# Reshaping a minibinder for a Marinobacter protein

Our target is a wax ester/triacylglycerol synthase domain-containing protein from Marinobacter.

Target sequence: MSHEQSHLLLPADSAWLALERPENPMTITVMLRVDGLTAPRLREFLQVYWLAWERFRFMPVQRSPGWWWEQDPVFDLKHHLDVVLDRFSHDELQDWVSARLNQPLPLYRPRWKFWLAPNAEGGAALILRLYHCYADGLSLLGIFD

Starting binder sequence: RYITIYIIAPGPAPNRDLQIDALLAQLAKYAEIRYIRRRLDDDDDDDGSPRRFVVEIEVELPR

Here is the predicted structure of the unmutated complex.
């Protein structure tokens, strides 16, 4: 029996949530180019490396007392990865990312998501958005293996 | 081998620098950061158009 279905946020993580405002979400946007990256390879990275850290299956929930990590009971990787088949020019990709900088991530899921644009001008682009409370688990190195 | 990672944020934002510095500290735990460059990109904010703040980071991948 896993006792990890719910546990208290560390003070540093809850401080990030306290800074959250509807007009200024505390969401980080990261982009990188990964030549030749395909959706199957990205799914493998997520399953093998990214999800090895259990927090990525949990969402922050405010309870009395305090903030808690609670497991997403319907977690499914398909909700955390979109493939964007548009053949973005460089400018179109920049506009696409800019339009999303202030969009909130759904509150009813773990607050991170990847987008893969495999057909972007200049090569595949990988975009990650995540709440700062997940930042301690951020490692992208396995995608280059 | 080197890769380039971009952290992208809205132009003026109240907690932007705090968020970016914390993220840089996290990345430094996993990779050797060779280069950090911060810039305002597409400086076109004369009538409310959003600018992007971009942090370009070059990291050396471990072998």
């Amino acid at each position: 029996m896993s006792h990890e279905q719910s546990h208290l946020l560390l003070p540093a993580d809850s401080a990030w949530l306290a800074l959250e405002r509807p007009e200024n979400p505390m969401t980080i946007t990261v982009m990188l180019r990964v030549d030749g990256l395909t959706a199957p390879r990205l799914r493998e990275f997520l399953q093998v490396y990214w999800l090895a850290w259990e927090r990525f299956r949990f969402m922050p929930v405010q309870r009395s007392p305090g903030w808690w990590w609670e497991q997403d009971p319907v977690f499914d990787l398909k909700h955390h990865l979109d493939v964007v088949l548009d053949r973005f020019s460089h400018d179109e990709l920049q506009d696409w990312v800019s339009a999303r900088l202030n969009q909130p991530l759904p509150l009813y899921r773990p607050r991170w998501k990847f987008w893969l644009a495999p057909n972007a001008e200049g090569g595949a682009a990988l975009i990650l958005r995540l709440y700062h409370c997940y930042a301690d688990g951020l490692s992208l190195l396995g995608i280059f293996d | 081998r080197y890769i380039t990672i971009y952290i992208i944020a809205p132009g003026p934002a109240p907690n932007r620098d705090l968020q970016i510095d914390a993220l840089l500290a996290q990345l430094a735990k996993y990779a050797e950061i060779r280069y950090i460059r911060r810039r305002l990109d597409d400086d076109d904010d004369d009538d409310g158009s959003p600018r992007r703040f971009v942090v370009e980071i070059e990291v050396e991948l471990p072998r």

Nothing here is measured in a lab: the structures, and the verdict on each change, are computer predictions.

## Trial 1: A22→L and L61→A

We begin with A22→L in the binder's helix and L61→A in its tail, a pair predicted to be damaging. The larger L22 stays against target W16 and also reaches H132. But alanine at 61 gives up leucine's contact with target F144, and that hydrophobic loss may outweigh the gain. We keep the starting design.

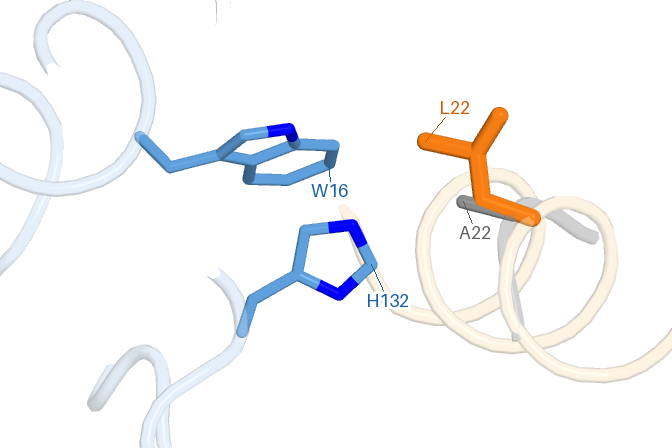
Binder A22→L beside target W16 and H132, with the old side chain gray, the new one orange and target residues blue. Only one of the repeated predictions is pictured each time, with dashes for its possible hydrogen bonds; some don't hold up in repeat predictions, and the text doesn't count them.

## Trial 2: Y6→R, I8→N, Q19→R and Y30→Q

Next come Y6→R, I8→N, Q19→R and Y30→Q, predicted to be severely damaging. Binder Y6 and I8 sit on the first strand, making backbone hydrogen bonds to target M31 and T29, while their side chains cover target M31, V97 and L101. Polar replacements probably suit that greasy patch poorly, though the variant cannot be placed reliably enough to tell.

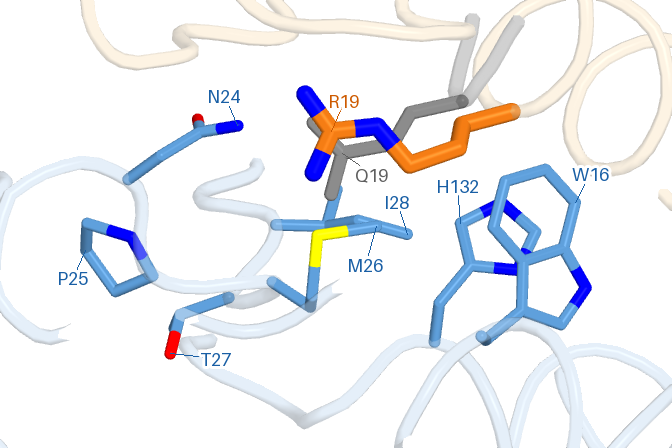
Binder Q19→R near target W16, M26 and H132.

## Trial 3: P10→K, L18→A, Q19→D and R39→Y

Together, P10→K, L18→A, Q19→D and R39→Y are predicted to be highly damaging. Binder K10 keeps target L101 but loses N102. In the helix, A18 only brushes target W16, and D19 hydrogen-bonds to target H132 but leaves W16 and M26. Y39, on the binder's second strand, adds little. A loosened helix is one plausible explanation.

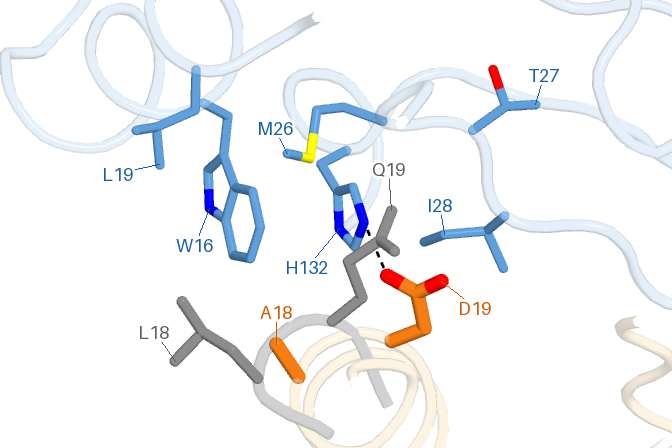
Binder Q19→D and L18→A with target W16, M26, I28 and H132.

## Trial 4: A9→L and A13→R

What about A9→L and A13→R? They are predicted to be tolerated, with essentially no change. On the strand, leucine grazes target L101 just as alanine does. In the loop, R13 adds hydrogen bonds to target N102 and the E23 backbone, while binder N15 loses target M26. Extra bonds need not bring a net gain, and we stay with the starting design.

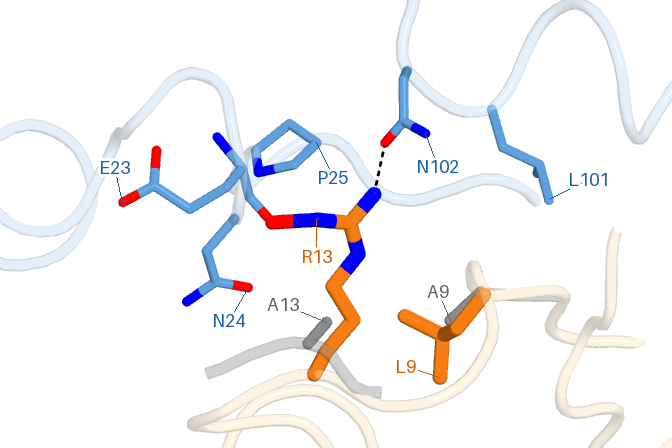
Binder A13→R and A9→L with target E23, N24, L101 and N102.

## Trial 5: Y6→I and Q19→L

For Y6→I with Q19→L, the predicted effect is strongly damaging. Binder I6 preserves the backbone bond to target M31 but loses the packing against it. Binder L19 still touches target W16, M26 and H132, yet glutamine's hydrogen bonds are gone. Leucine has no side-chain amide, so filling this space may not be enough.

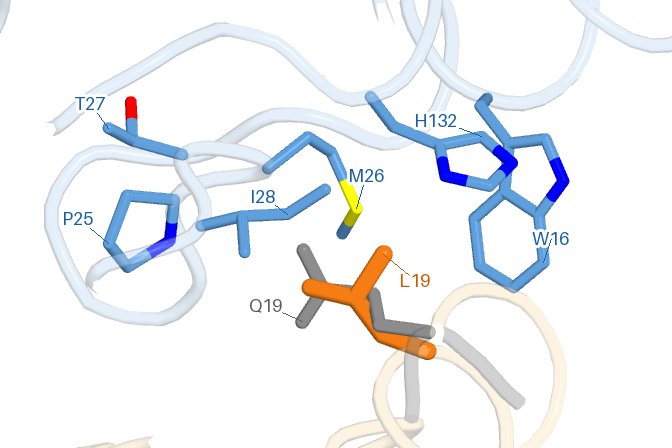
Binder Q19→L among target W16, M26 and H132.

## Trial 6: P10→G and P62→E

P10→G and P62→E are predicted to be very damaging. Binder P10 rests against target L101 and N102, whereas glycine hardly reaches L101. In the tail, glutamate loses proline's contact with target L141. Binder Q19 and A22 also lose target W16, so replacing rigid prolines may unsettle more than their immediate surroundings.

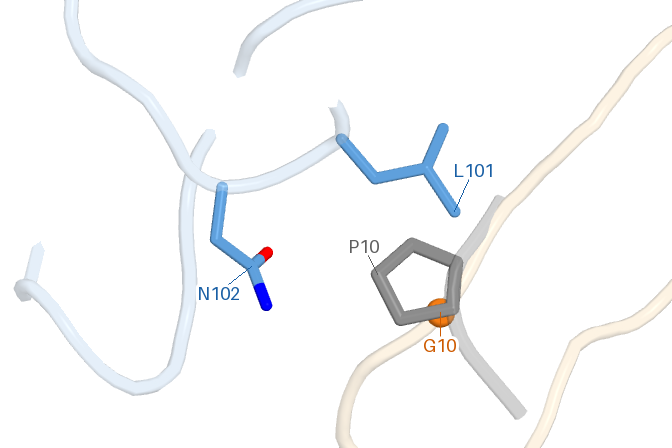
Binder P10→G beside target L101 and N102.

## Trial 7: L18→A, I20→A, L23→Q and D44→K

Now take L18→A, I20→A and L23→Q in the helix, plus D44→K in a loop. This set is predicted to be advantageous. Binder A18 retreats from target W16, Q23 keeps target I28 but loses L138, and positions 20 and 44 have no steady partner before or after. Meanwhile, binder N15 gains target N24, and Q19 bonds to the target's P25 backbone. These mixed contacts do not readily explain the gain. All four substitutions carry forward into the best design so far.

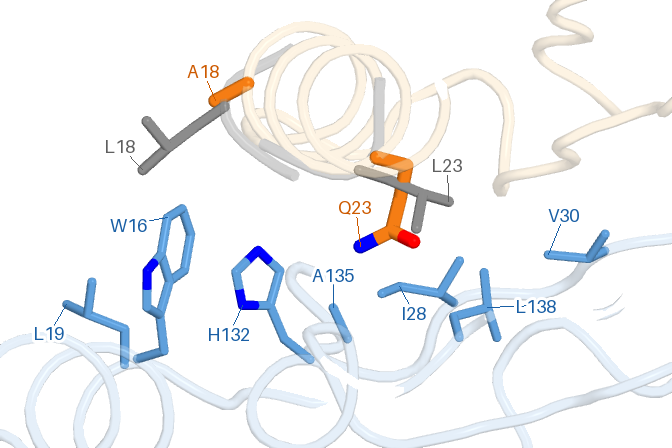
Binder L23→Q and L18→A with target W16, I28 and L138.

## Trial 8: I5→A, Y6→W, D43→S and R52→E

On that new background, I5→A, Y6→W, D43→S and R52→E are predicted to be severely damaging. No dependable arrangement emerges, so we reason from the old contacts. The first two alter the strand paired with target M31. The last replaces an arginine hydrogen-bonded to target S98, and may bring an unwelcome negative charge near target D95.

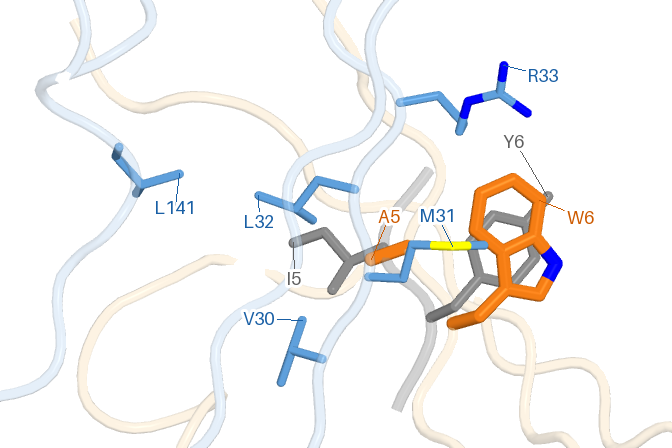
Binder Y6→W and I5→A along target V30, M31 and L32.

## Trial 9: I5→L, P14→Y, Q19→R and Q26→T

Combine I5→L, P14→Y, Q19→R and Q26→T, and the result is predicted to be highly damaging. Binder L5 gains fuller contact with target V30 and L32, Y14 keeps target N24, and R19 reaches target W16 and M26. However, position 19 leaves target H132, and T26 trades a hydrogen bond to target D136 for contact with A135 and L138. The glutamines' particular interactions may matter more than added packing.

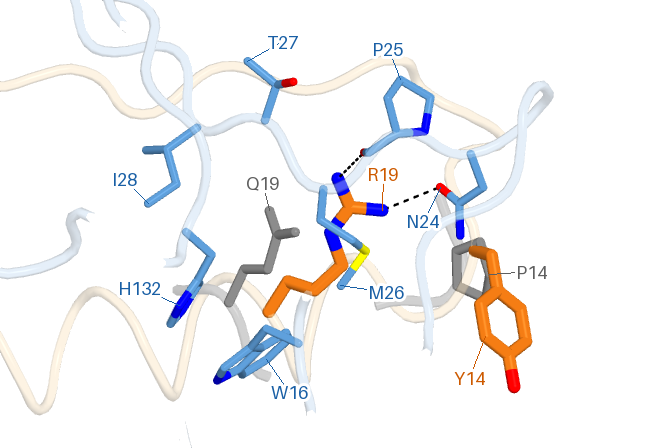
Binder Q19→R and P14→Y with target W16, N24, M26 and H132.

## Trial 10: I7→W, A9→L, P10→E and L61→F

Here we have I7→W, A9→L, P10→E and L61→F, predicted to be strongly damaging. The binder's placement becomes uncertain. Tryptophan might crowd the strand near target I28 and T29, glutamate is a poor match for target L101, and phenylalanine may fit target F144 differently from leucine. A9→L, part of a tolerated pair earlier, is a less likely cause.

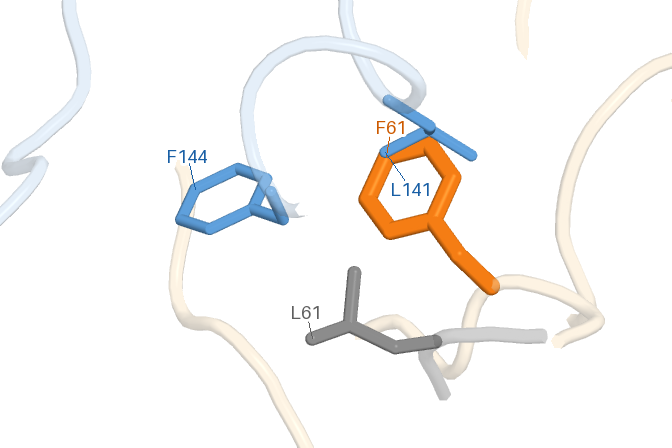
Binder L61→F, laid onto the earlier design's pose, near target L141 and F144.

## Trial 11: N15→Q and Q26→D

The pair N15→Q and Q26→D is predicted to be damaging. In the binder's loop, Q15 retains a hydrogen bond to target N24 and contact with M26. In the helix, D26 bonds to the backbone of target G137 and L138, but replaces a hydrogen bond to target D136 with neighboring negative charges. Repulsion is a reasonable suspect.

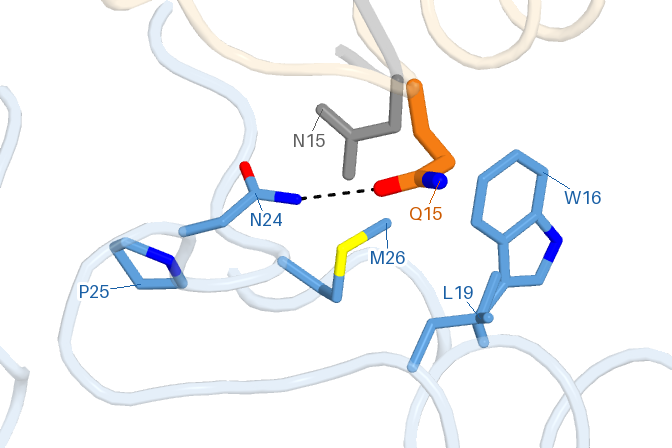
Binder N15→Q near target N24 and M26.

## Trial 12: I5→M, A9→L, Y30→A and P62→I

With I5→M, A9→L, Y30→A and P62→I, we get a change predicted to be very damaging. Binder M5 settles against target V30 and L32, and A30 against target L138, while binder positions 9 and 62 remain marginal. But the whole binder shifts, losing contacts with target N24 and P25. Local packing seems to come at the expense of the overall fit.

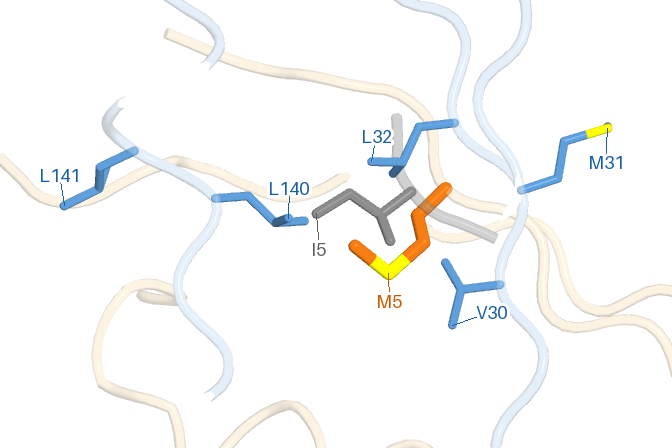
Binder I5→M beside target V30 and L32.

## Trial 13: Q26→D and Y30→R

Q26→D returns alongside Y30→R, and the combination is predicted to be severely damaging. Binder R30 forms a salt bridge with target D136, which tyrosine only skims. Yet D26 loses glutamine's hydrogen bond to that same residue, and binder R52 no longer leans on target S98. The new charge pair apparently cannot compensate.

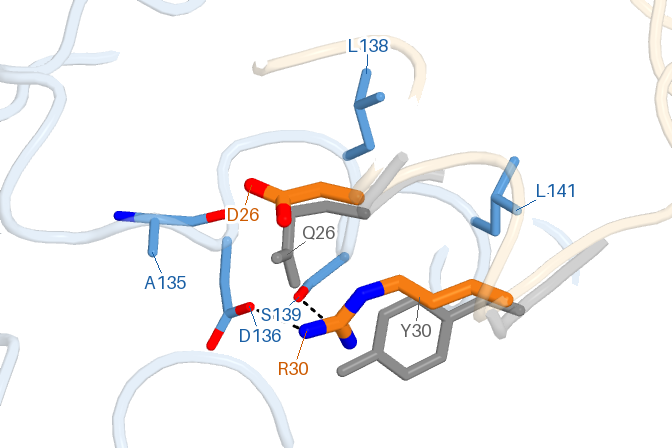
Binder Y30→R and Q26→D around target A135 and D136.

## Trial 14: A9→D and R52→Q

Consider A9→D with R52→Q: the predicted effect is highly damaging. We have no trustworthy model of the new contacts. Aspartate would put a charge beside hydrophobic target L101, while glutamine, on the binder's third strand, lacks arginine's charge and reach toward target S98. Either could be responsible.

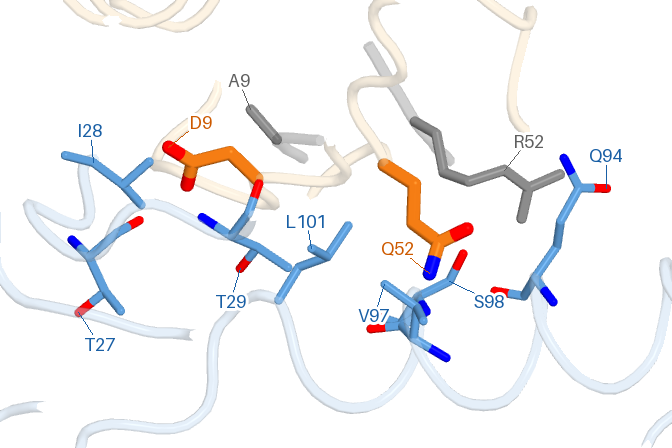
Binder R52→Q and A9→D, laid onto the earlier design's pose, near target Q94, S98 and L101.

## Trial 15: A9→S and Q23→V

A9→S and Q23→V together are predicted to be advantageous. Serine, like alanine, only grazes target L101. Valine keeps target I28 and adds L138, while binder Q19 gains target I28 and binder Q26 gains target A135 and L138. A compact hydrophobic residue may seat the helix better. Reaching L138 cannot be the whole story, since the original leucine does too, and serine may contribute. Both substitutions join the best design so far.

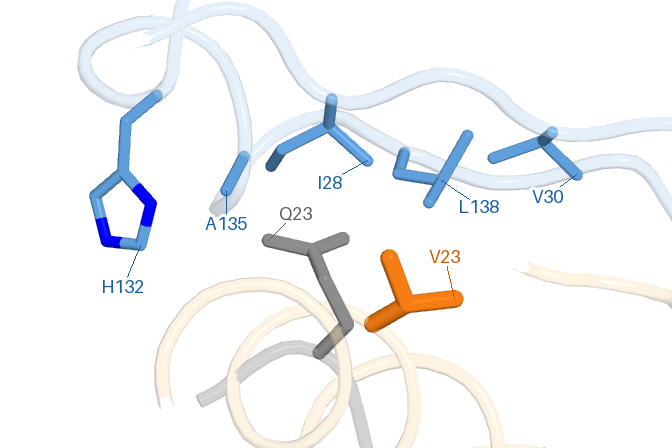
Binder Q23→V beside target I28 and L138.

## Trial 16: I8→V, N15→R, Y30→T and R52→L

We turn to I8→V, N15→R, Y30→T and R52→L, predicted to be damaging. Binder V8 keeps its backbone bond but loses target V97, and R15 trades target N24 for W16 and M26. Binder T30 loses target S139 and a hydrogen bond to the L140 backbone. Binder L52 touches target Q94 and S98 without arginine's hydrogen bonds. Several losses probably add up.

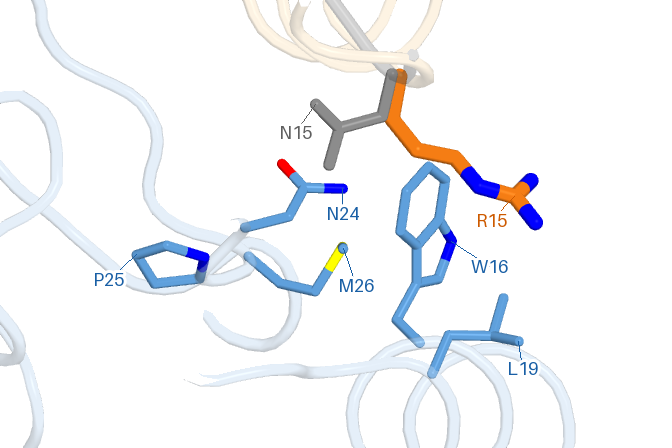
Binder N15→R with target W16, N24 and M26.

## Trial 17: R1→H, A13→I, N15→M and D41→E

The set R1→H, A13→I, N15→M and D41→E is predicted to be damaging. Among these loop residues, H1 keeps target F144, while I13 and E41 stay peripheral. The clearest change is at binder position 15, which leaves target N24 for W16 and M26. Binder R51 also loses its salt bridge to target D95, and P10 loses target N102. A new backbone bond between binder T4 and target R33 seems insufficient to offset this.

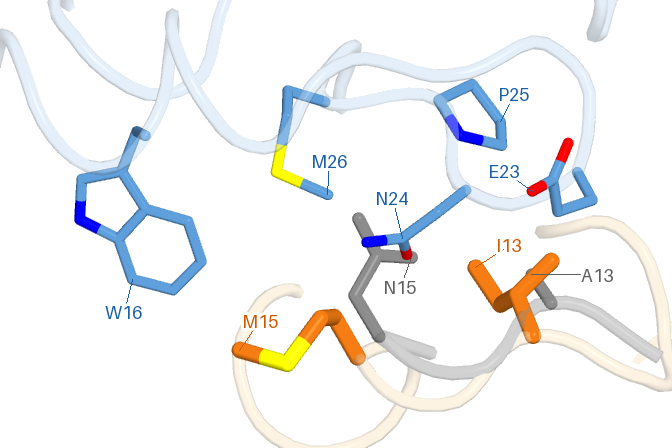
Binder N15→M and A13→I with target W16, N24 and M26.

## What this target wants from a binder

The best design overall comes from trial 15. It carries A9→S, L18→A, I20→A, L23→V and D44→K, together predicted to be strongly advantageous over the start.

Final binder sequence: RYITIYIISPGPAPNRDAQADAVLAQLAKYAEIRYIRRRLDDDKDDDGSPRRFVVEIEVELPR

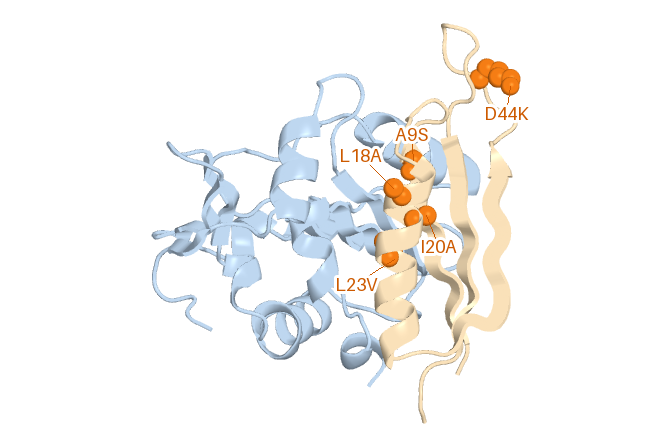
The final complex, with the target pale blue, the binder pale orange and side chains that differ from the start as orange spheres.

Every trial changes several residues, so lessons about single positions are inferences. The predictions favor a binder strand paired with target T29 and M31, with aromatic Y6, hydrophobic I8 and rigid P10 covering target M31, V97 and L101. Along the binder's helix, they favor neutral hydrogen-bonding glutamines at 19 and 26, compact valine at 23 against target I28 and L138, and tyrosine at 30 beside target S139 and L141. Around the edges, they favor binder N15 near target N24, arginines at 51 and 52 facing target Q94, D95 and S98, and leucine at 61 against target F144.

The predictions disfavor acidic residues facing target D136 or L101, replacing binder Q19 or P10, and longer side chains at binder position 15. Above all, they favor preserving the fit of strand and helix together over adding contacts in one spot.